Side-chain swaps in a nanobody against a Peptoniphilus ACT domain protein

A histidine, the only aromatic residue in the site, stood near the start of a helix in the target, an ACT domain-containing protein from Peptoniphilus. The site ran along that helix and took in the neighbouring loops, a strand and part of another helix. The binder was a nanobody (VHH) of 121 residues.

Target sequence: MKAVINIVGKDKVGIVHKSTGLLVKYGINIVDINQTIIDGYFNMIMIVDISKMSGSFDDLIHDYGKLEREIEVKIKVMHEDIFNAMHII

Starting nanobody: QVQLQESGGGLVQAGGSLRLSCAASGRTSGILTMGWFRQAPGTEREFVAAISAIGTYTYYADSVKGRFTISIDKAKNTVYLQMNSLKPEDTAVYYCAALALRRSGSGHLYWGQGTQVTVSS

The two are predicted to dock like this:
Amino acid sequence: MKAVINIVGKDKVGIVHKSTGLLVKYGINIVDINQTIIDGYFNMIMIVDISKMSGSFDDLIHDYGKLEREIEVKIKVMHEDIFNAMHII
Amino acid sequence: QVQLQESGGGLVQAGGSLRLSCAASGRTSGILTMGWFRQAPGTEREFVAAISAIGTYTYYADSVKGRFTISIDKAKNTVYLQMNSLKPEDTAVYYCAALALRRSGSGHLYWGQGTQVTVSS
Repeated sequence: MKAVINIVGKDKVGIVHKSTGLLVKYGINIVDINQTIIDGYFNMIMIVDISKMSGSFDDLIHDYGKLEREIEVKIKVMHEDIFNAMHII
Repeated sequence: QVQLQESGGGLVQAGGSLRLSCAASGRTSGILTMGWFRQAPGTEREFVAAISAIGTYTYYADSVKGRFTISIDKAKNTVYLQMNSLKPEDTAVYYCAALALRRSGSGHLYWGQGTQVTVSS
């Protein structure tokens, strides 16, 4: 069971270290990570394994929403079920 | 590979303090975040605190905020947990954890062996 976390913004250091700090909080491994620069913005996409996470997926979403506001970035968190439903359609 | 060694556990009376240490060795250059978890018998392992490898960002479980302080000595790749105002419910095995990137682009949580903390009433 996986999720996709996409973060875009100017604060590369905050994006990398604060977002992965949240992964530690929930005991989540990174399956894959990609980092690029798009039009001067740092873009990070993580595929993460939530199969054995502590806490709930809703709590994770809530914490990333707080992070989005705190460091003024855009964060999208997508469960694999949403991705798989979109692929079917 | 990252290897983690905890120390500093022991027996302490309620209201007392302990300082835990965790030294990381091996391939430490990929470490992004280090932290502490704890597990009491019959419970799931729970998050306690985390700190970024650059020392700037910290996270705490609500149950320990204001009582515990996490810090890092970047030169020694060593994370510390200062535990003040200890309560019997803090009794657990405390595990050090490190999230580290591999060259493949994956990230892995590495775990220490654990150190026992016992808080007597």

Residues are numbered sequentially along each chain, not by an antibody scheme. Nothing was measured: the structures were predicted, and the effect of each swap was inferred from a computed assessment of the interface.

In the starting model, that histidine, target His17, was flanked by Ser52, Ile54 and Tyr57 of the binder's CDR2. Binder Leu32 and Thr33 in CDR1, Tyr59 in CDR2, Leu99 in CDR3 and the framework residues Phe37 and Phe47 covered the helix from target Lys18 to Lys25. The later part of CDR3 followed the target's loop and strand from Gly27 to Ile33, mostly through backbone hydrogen bonds. Each mutant was made from the current lead, at first the starting design, and compared with it.

1. L109F, in CDR3, gave a much poorer predicted binder. Binder Leu109 had rested against target Gly27, in the loop after the helix, and formed a hydrogen bond to Asn29 through its backbone. With phenylalanine there, the nanobody could not be placed on the target with confidence. A rigid aromatic ring may have been too bulky for a spot so close to the target's main chain. The starting design remained the current lead.

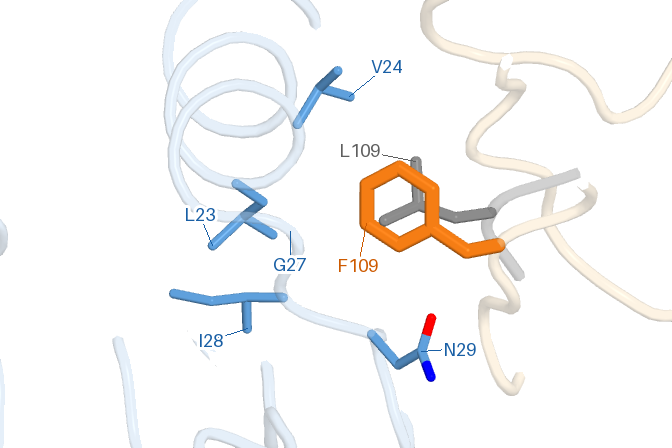
L109F beside target Val24, Gly27 and Asn29, with the old side chain in gray, the new one in orange and target residues in blue. In every panel, a dashed line is a polar contact in that particular model; only those that persist from model to model count as bonds in the text.

2. Y57M, in CDR2, was predicted to be very helpful. Binder Tyr57 had lain against target Gly14, His17 and Lys18. Methionine kept Lys18, left the other two and reached Glu70 on the second helix. Meanwhile binder Leu32 gained contact with target Val16 and His17, and binder Tyr59 no longer leaned on Lys18. A slim, flexible side chain can lie along the carbon stems of lysine and glutamate, and it probably fitted between the helices better than the ring had. This mutant became the current lead.

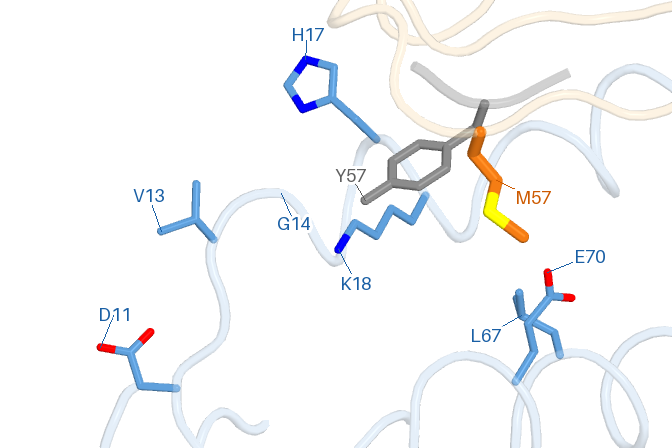
Y57M among target Gly14, His17, Lys18, Leu67 and Glu70.

3. L109I made a better predicted binder. In the current lead, binder Leu109 touched target Val24 and Gly27. Isoleucine lost Val24 but kept both Gly27 and the backbone hydrogen bond to Asn29, so the contacts did not explain the gain. Isoleucine is the same size as leucine but branches nearer the backbone, which favors an extended chain and may have steadied this stretch of CDR3. The swap was carried forward with Y57M.

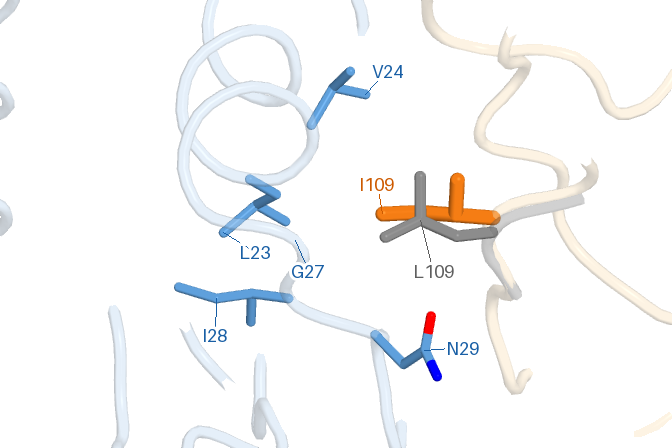
L109I next to target Val24, Gly27 and Asn29.

4. R102Q, also in CDR3, was predicted to be harmless, though no help. Neither the arginine nor the glutamine made lasting contact with the target. Removing a positive charge away from the interface seemed to matter little, and the current lead kept Arg102.

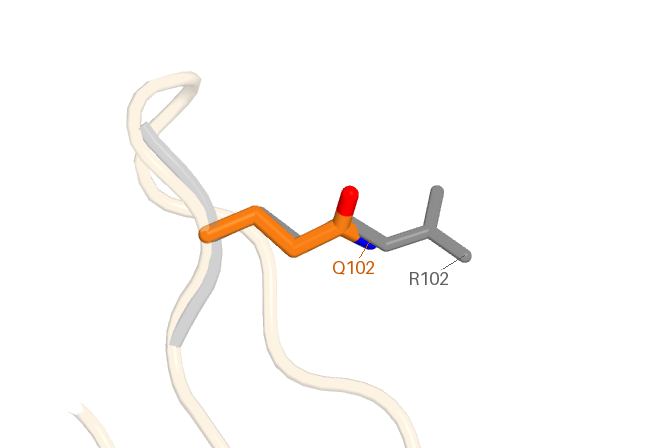
R102Q, with no target residue near enough to be drawn.

5. With S52T in CDR2, the nanobody was a poorer predicted binder. Binder Ser52 sat against target His17, and threonine did the same, leaving no change in contacts to account for the decline. Threonine keeps the hydroxyl and adds a methyl group, which apparently found nothing useful to do in this design. The swap was dropped.

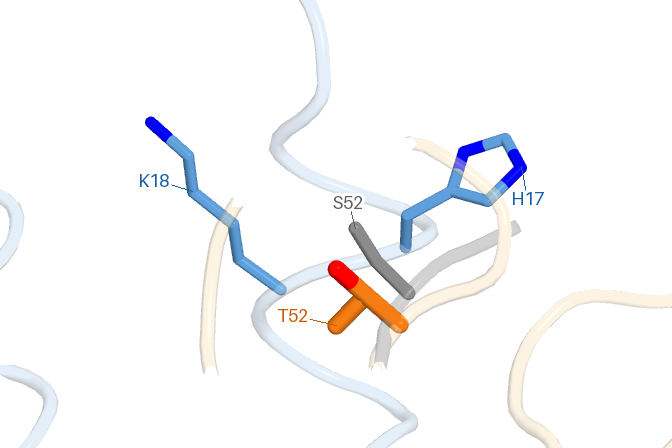
S52T beside target His17 and Lys18.

6. I109A was predicted to be very harmful. Binder Ile109 had covered target Gly27 while its backbone bonded to Asn29, and the alanine mutant had no reliable modelled position on the target. Alanine can form the same backbone bond, so the loss pointed to the side chain. A lone methyl group was probably too little to cover the loop or to support CDR3 against it. Ile109 stayed.

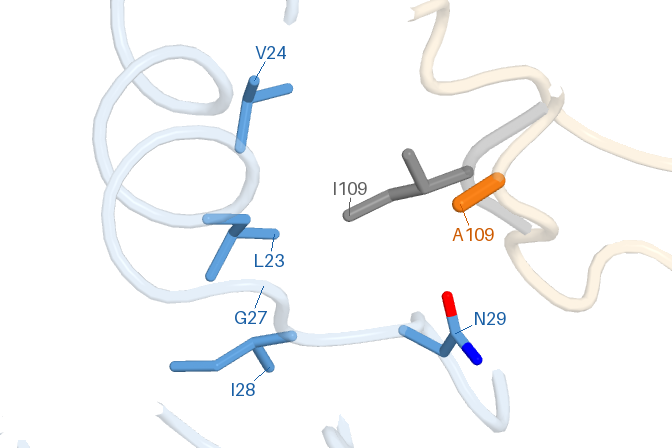
I109A laid onto the earlier design's pose, near target Val24, Gly27 and Asn29.

7. A100S, in CDR3, left predicted binding about where it was. Position 100 followed binder Leu99, which lay on the target helix, but had no consistent target contact of its own as either alanine or serine. The added hydroxyl was tolerated without benefit, and the current lead was unchanged.

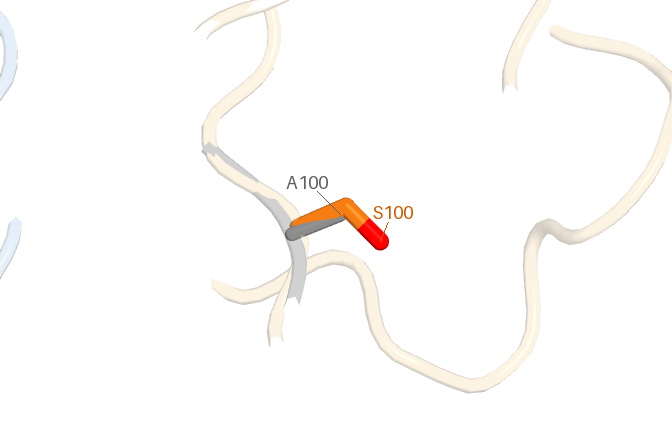
A100S, shown without target residues because none lies close enough.

8. L32N, in CDR1, produced a far poorer predicted binder. Binder Leu32 had nestled against target Val16, His17 and Thr20, around the first turn of the helix. After the swap, the prediction no longer settled on a trustworthy complex. Asparagine has roughly leucine's branching but ends in a polar amide, which was probably a poor partner for the valine and for the methyl group of the threonine. Leu32 was retained.

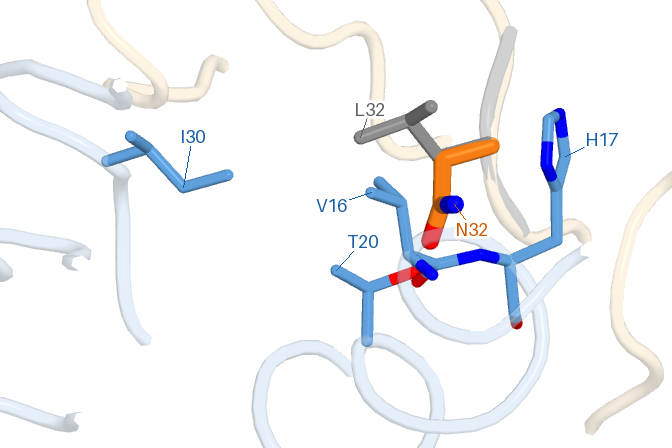
L32N laid onto the earlier design's pose, by target Val16, His17 and Thr20.

9. T56G, in CDR2, was predicted to be helpful. Binder Thr56 had only grazed target Lys18, and glycine had no regular contact at all. The gains appeared elsewhere: binder Ile54 met target Gly14, and binder Thr33 formed a hydrogen bond to the backbone of His17. Glycine allows backbone angles that are difficult for threonine, so it may have let the CDR2 turn relax and its neighbours sit closer. The current lead now carried Y57M, L109I and T56G.

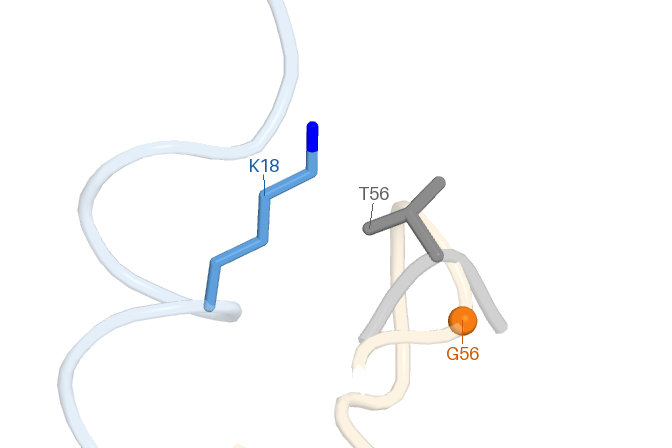
T56G near target Lys18.

10. The G107S mutant, altered in CDR3, was a poorer predicted binder. Binder Gly107 had paired backbone to backbone with target Ile30 on the strand. Serine kept that bond, touched Ile30 and added hydrogen bonds to Asn29 and the Ile30 backbone. Binder Ser106 also met target Val31, and the backbone of binder His108 bonded to Asn29. Across the site, however, the Thr33 bond to target His17 and the Ile54 contact with target Gly14 both disappeared. A closer grip on the strand may have drawn the nanobody away from the start of the helix, so that more local contacts did not make a better interface. Gly107 was kept.

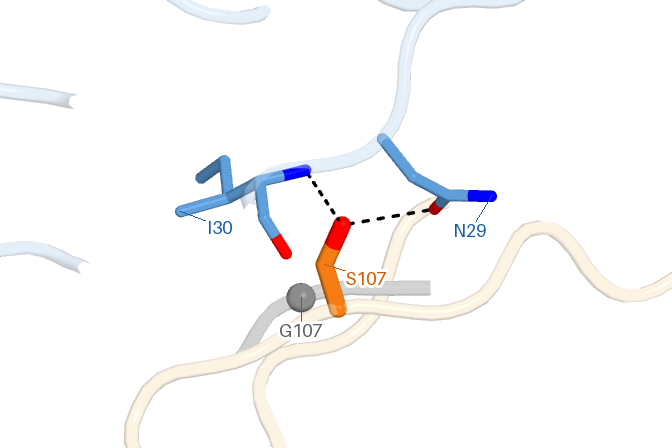
G107S alongside target Asn29 and Ile30.

11. I109S was predicted to be strongly harmful. The isoleucine's contact with target Gly27 and its backbone bond to Asn29 gave way to a complex too uncertain to interpret. Serine, small and polar, fared as alanine had. With phenylalanine also disfavored, the position appeared to need a medium-sized aliphatic side chain. The current lead did not change.

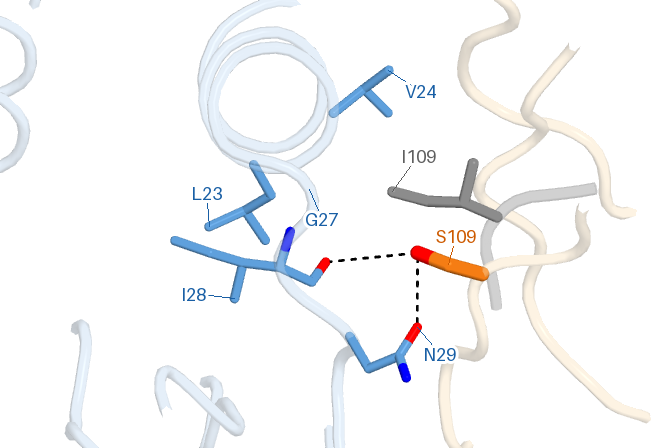
I109S close to target Val24, Gly27 and Asn29.

12. S52T, tried again now that the current lead had Gly56, was predicted to be harmless, with no net gain. Threonine kept serine's contact with target His17 and added Lys18, while binder Ala50 met target Val24 and binder Met57 reached Ile71. In exchange, binder Thr33 and Tyr59 lost their hydrogen bonds to the backbones of target His17 and Lys18, respectively. The new packing and lost bonds may have cancelled out. The same swap had been harmful beside Thr56, which suggested that its effect depended on the rest of the loop. Ser52 stayed.

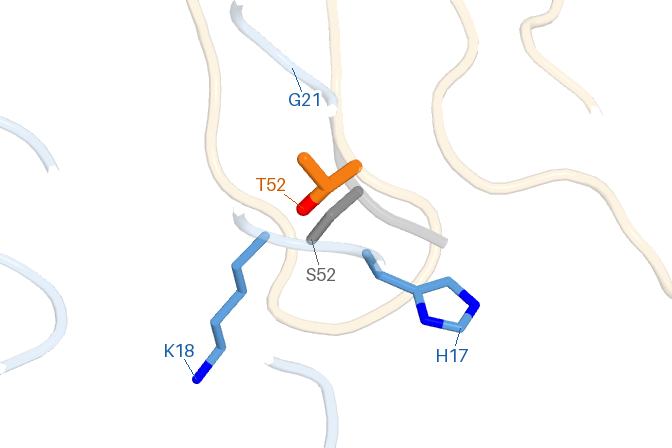
S52T with target His17, Lys18 and Gly21.

13. M57D gave a far poorer predicted binder. In the current lead, binder Met57 spanned target Lys18, Leu67 and Glu70, and with aspartate no dependable arrangement of the two proteins emerged. Although aspartate might have paired with the lysine, it was short, offered little nonpolar surface to Leu67 and would have brought a negative charge near Glu70. Any of these could have contributed. The swap was discarded.

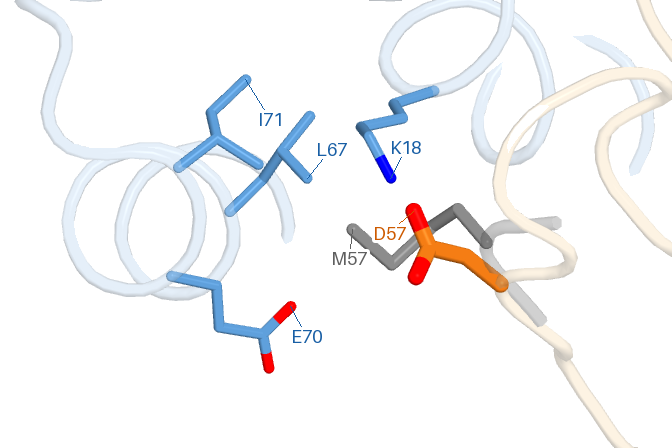
M57D amid target Lys18, Leu67, Glu70 and Ile71.

14. A50F, in CDR2, was predicted to be very harmful. Binder Ala50 had just brushed target Gly21 and Val24, and the phenylalanine mutant could not be docked with any certainty. A light contact did not necessarily mean spare room. Gly21 has no side chain and let the binder come very near the helix, so a large ring there probably held the surfaces apart. The current lead kept Ala50.

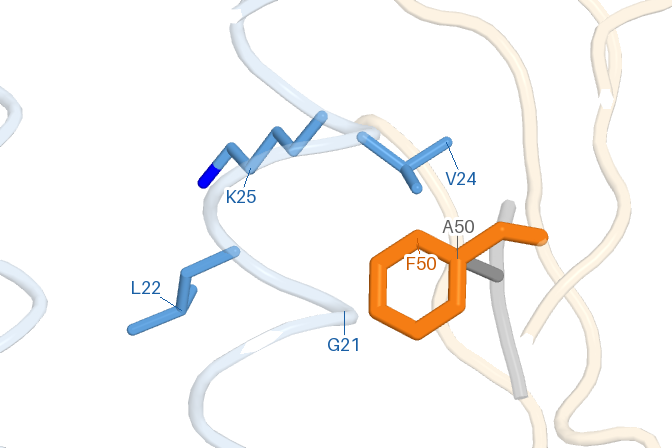
A50F facing target Gly21, Leu22, Val24 and Lys25.

15. L32S resulted in a poorer predicted binder. Serine kept leucine's contacts with target His17 and Thr20 and formed a hydrogen bond to Thr20, but it did not reach Val16. Binder Ile54 lost target Gly14, while at the other end binder Gly105 paired with the backbone of target Ile33 and binder Ile109 touched Ile28. The hydroxyl's bond may explain why serine did less damage than asparagine, but it did not appear to replace leucine's nonpolar fit. The swap was not kept.

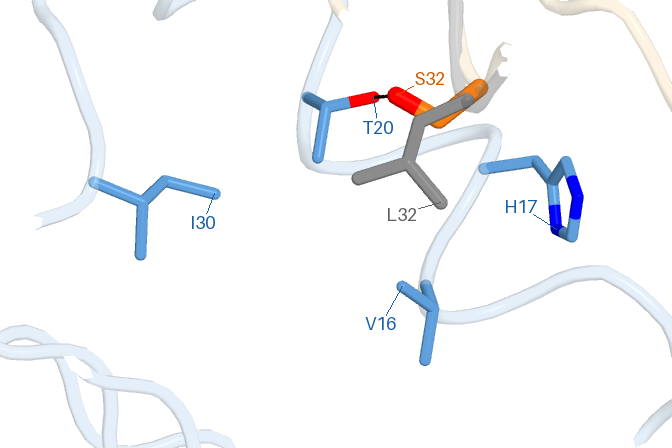
L32S against target Val16, His17 and Thr20.

16. L32I was predicted to be highly harmful. Isoleucine still touched target His17 and Thr20 but, like serine, missed Val16. Its neighbour, binder Thr33, lost its hydrogen bonds to the backbones of target His17 and Gly21, along with its packing against Gly21. A backbone bond gained between binder Gly105 and target Ile33 did not compensate. Branching near the backbone probably shortened the reach and disturbed Thr33, so being hydrophobic was not enough here. The exchange that had helped at position 109 hurt at 32, and Leu32 remained.

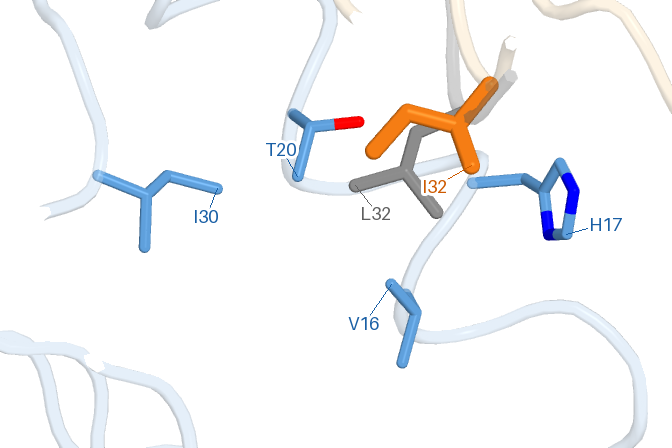
L32I beside target Val16, His17 and Thr20.

The best design overall was the mutant from step 9, carrying T56G, Y57M and L109I. It was a far better predicted binder than the starting nanobody, and its interface was modelled with confidence.

Final sequence: QVQLQESGGGLVQAGGSLRLSCAASGRTSGILTMGWFRQAPGTEREFVAAISAIGGMTYYADSVKGRFTISIDKAKNTVYLQMNSLKPEDTAVYYCAALALRRSGSGHIYWGQGTQVTVSS

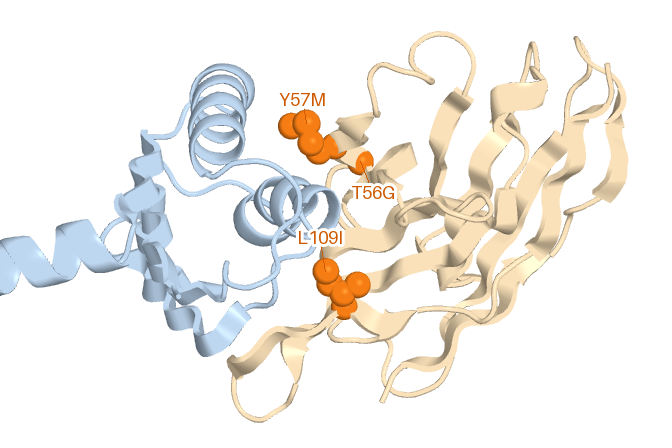
The whole final complex, with the target in pale blue, the binder in pale orange and the side chains that differ from the start as orange spheres.

For this target, the predictions favored close cover of the helix from Val16 to Lys25, with a hold on either side. On the helix, binder position 32 did best as leucine, reaching target Val16, His17 and Thr20, with Thr33 beside it bonding to the helix backbone. On one side, position 57 favored a long, flexible, uncharged methionine across target Lys18, Leu67 and Glu70, preceded by glycine at 56. On the other, position 109 favored a medium aliphatic side chain over target Gly27, isoleucine above leucine, and glycine at 107 sufficed for backbone pairing with Ile30. Binder Phe37, Phe47, Ile54, Tyr59 and Leu99 supplied further packing, but neither they nor Thr33 were varied, so their best side chains remained unknown.

The predictions argued against aromatic rings at binder positions 50, 57 and 109, small residues at 109, aspartate at 57, serine at 107, and asparagine, serine or isoleucine at 32. Threonine at 52 was at best neutral, and the swaps at 100 and 102, off the interface, made little difference. Throughout, they tended to favor side chains whose size and shape kept the nanobody seated on the helix over those that added hydrogen bonds at one spot.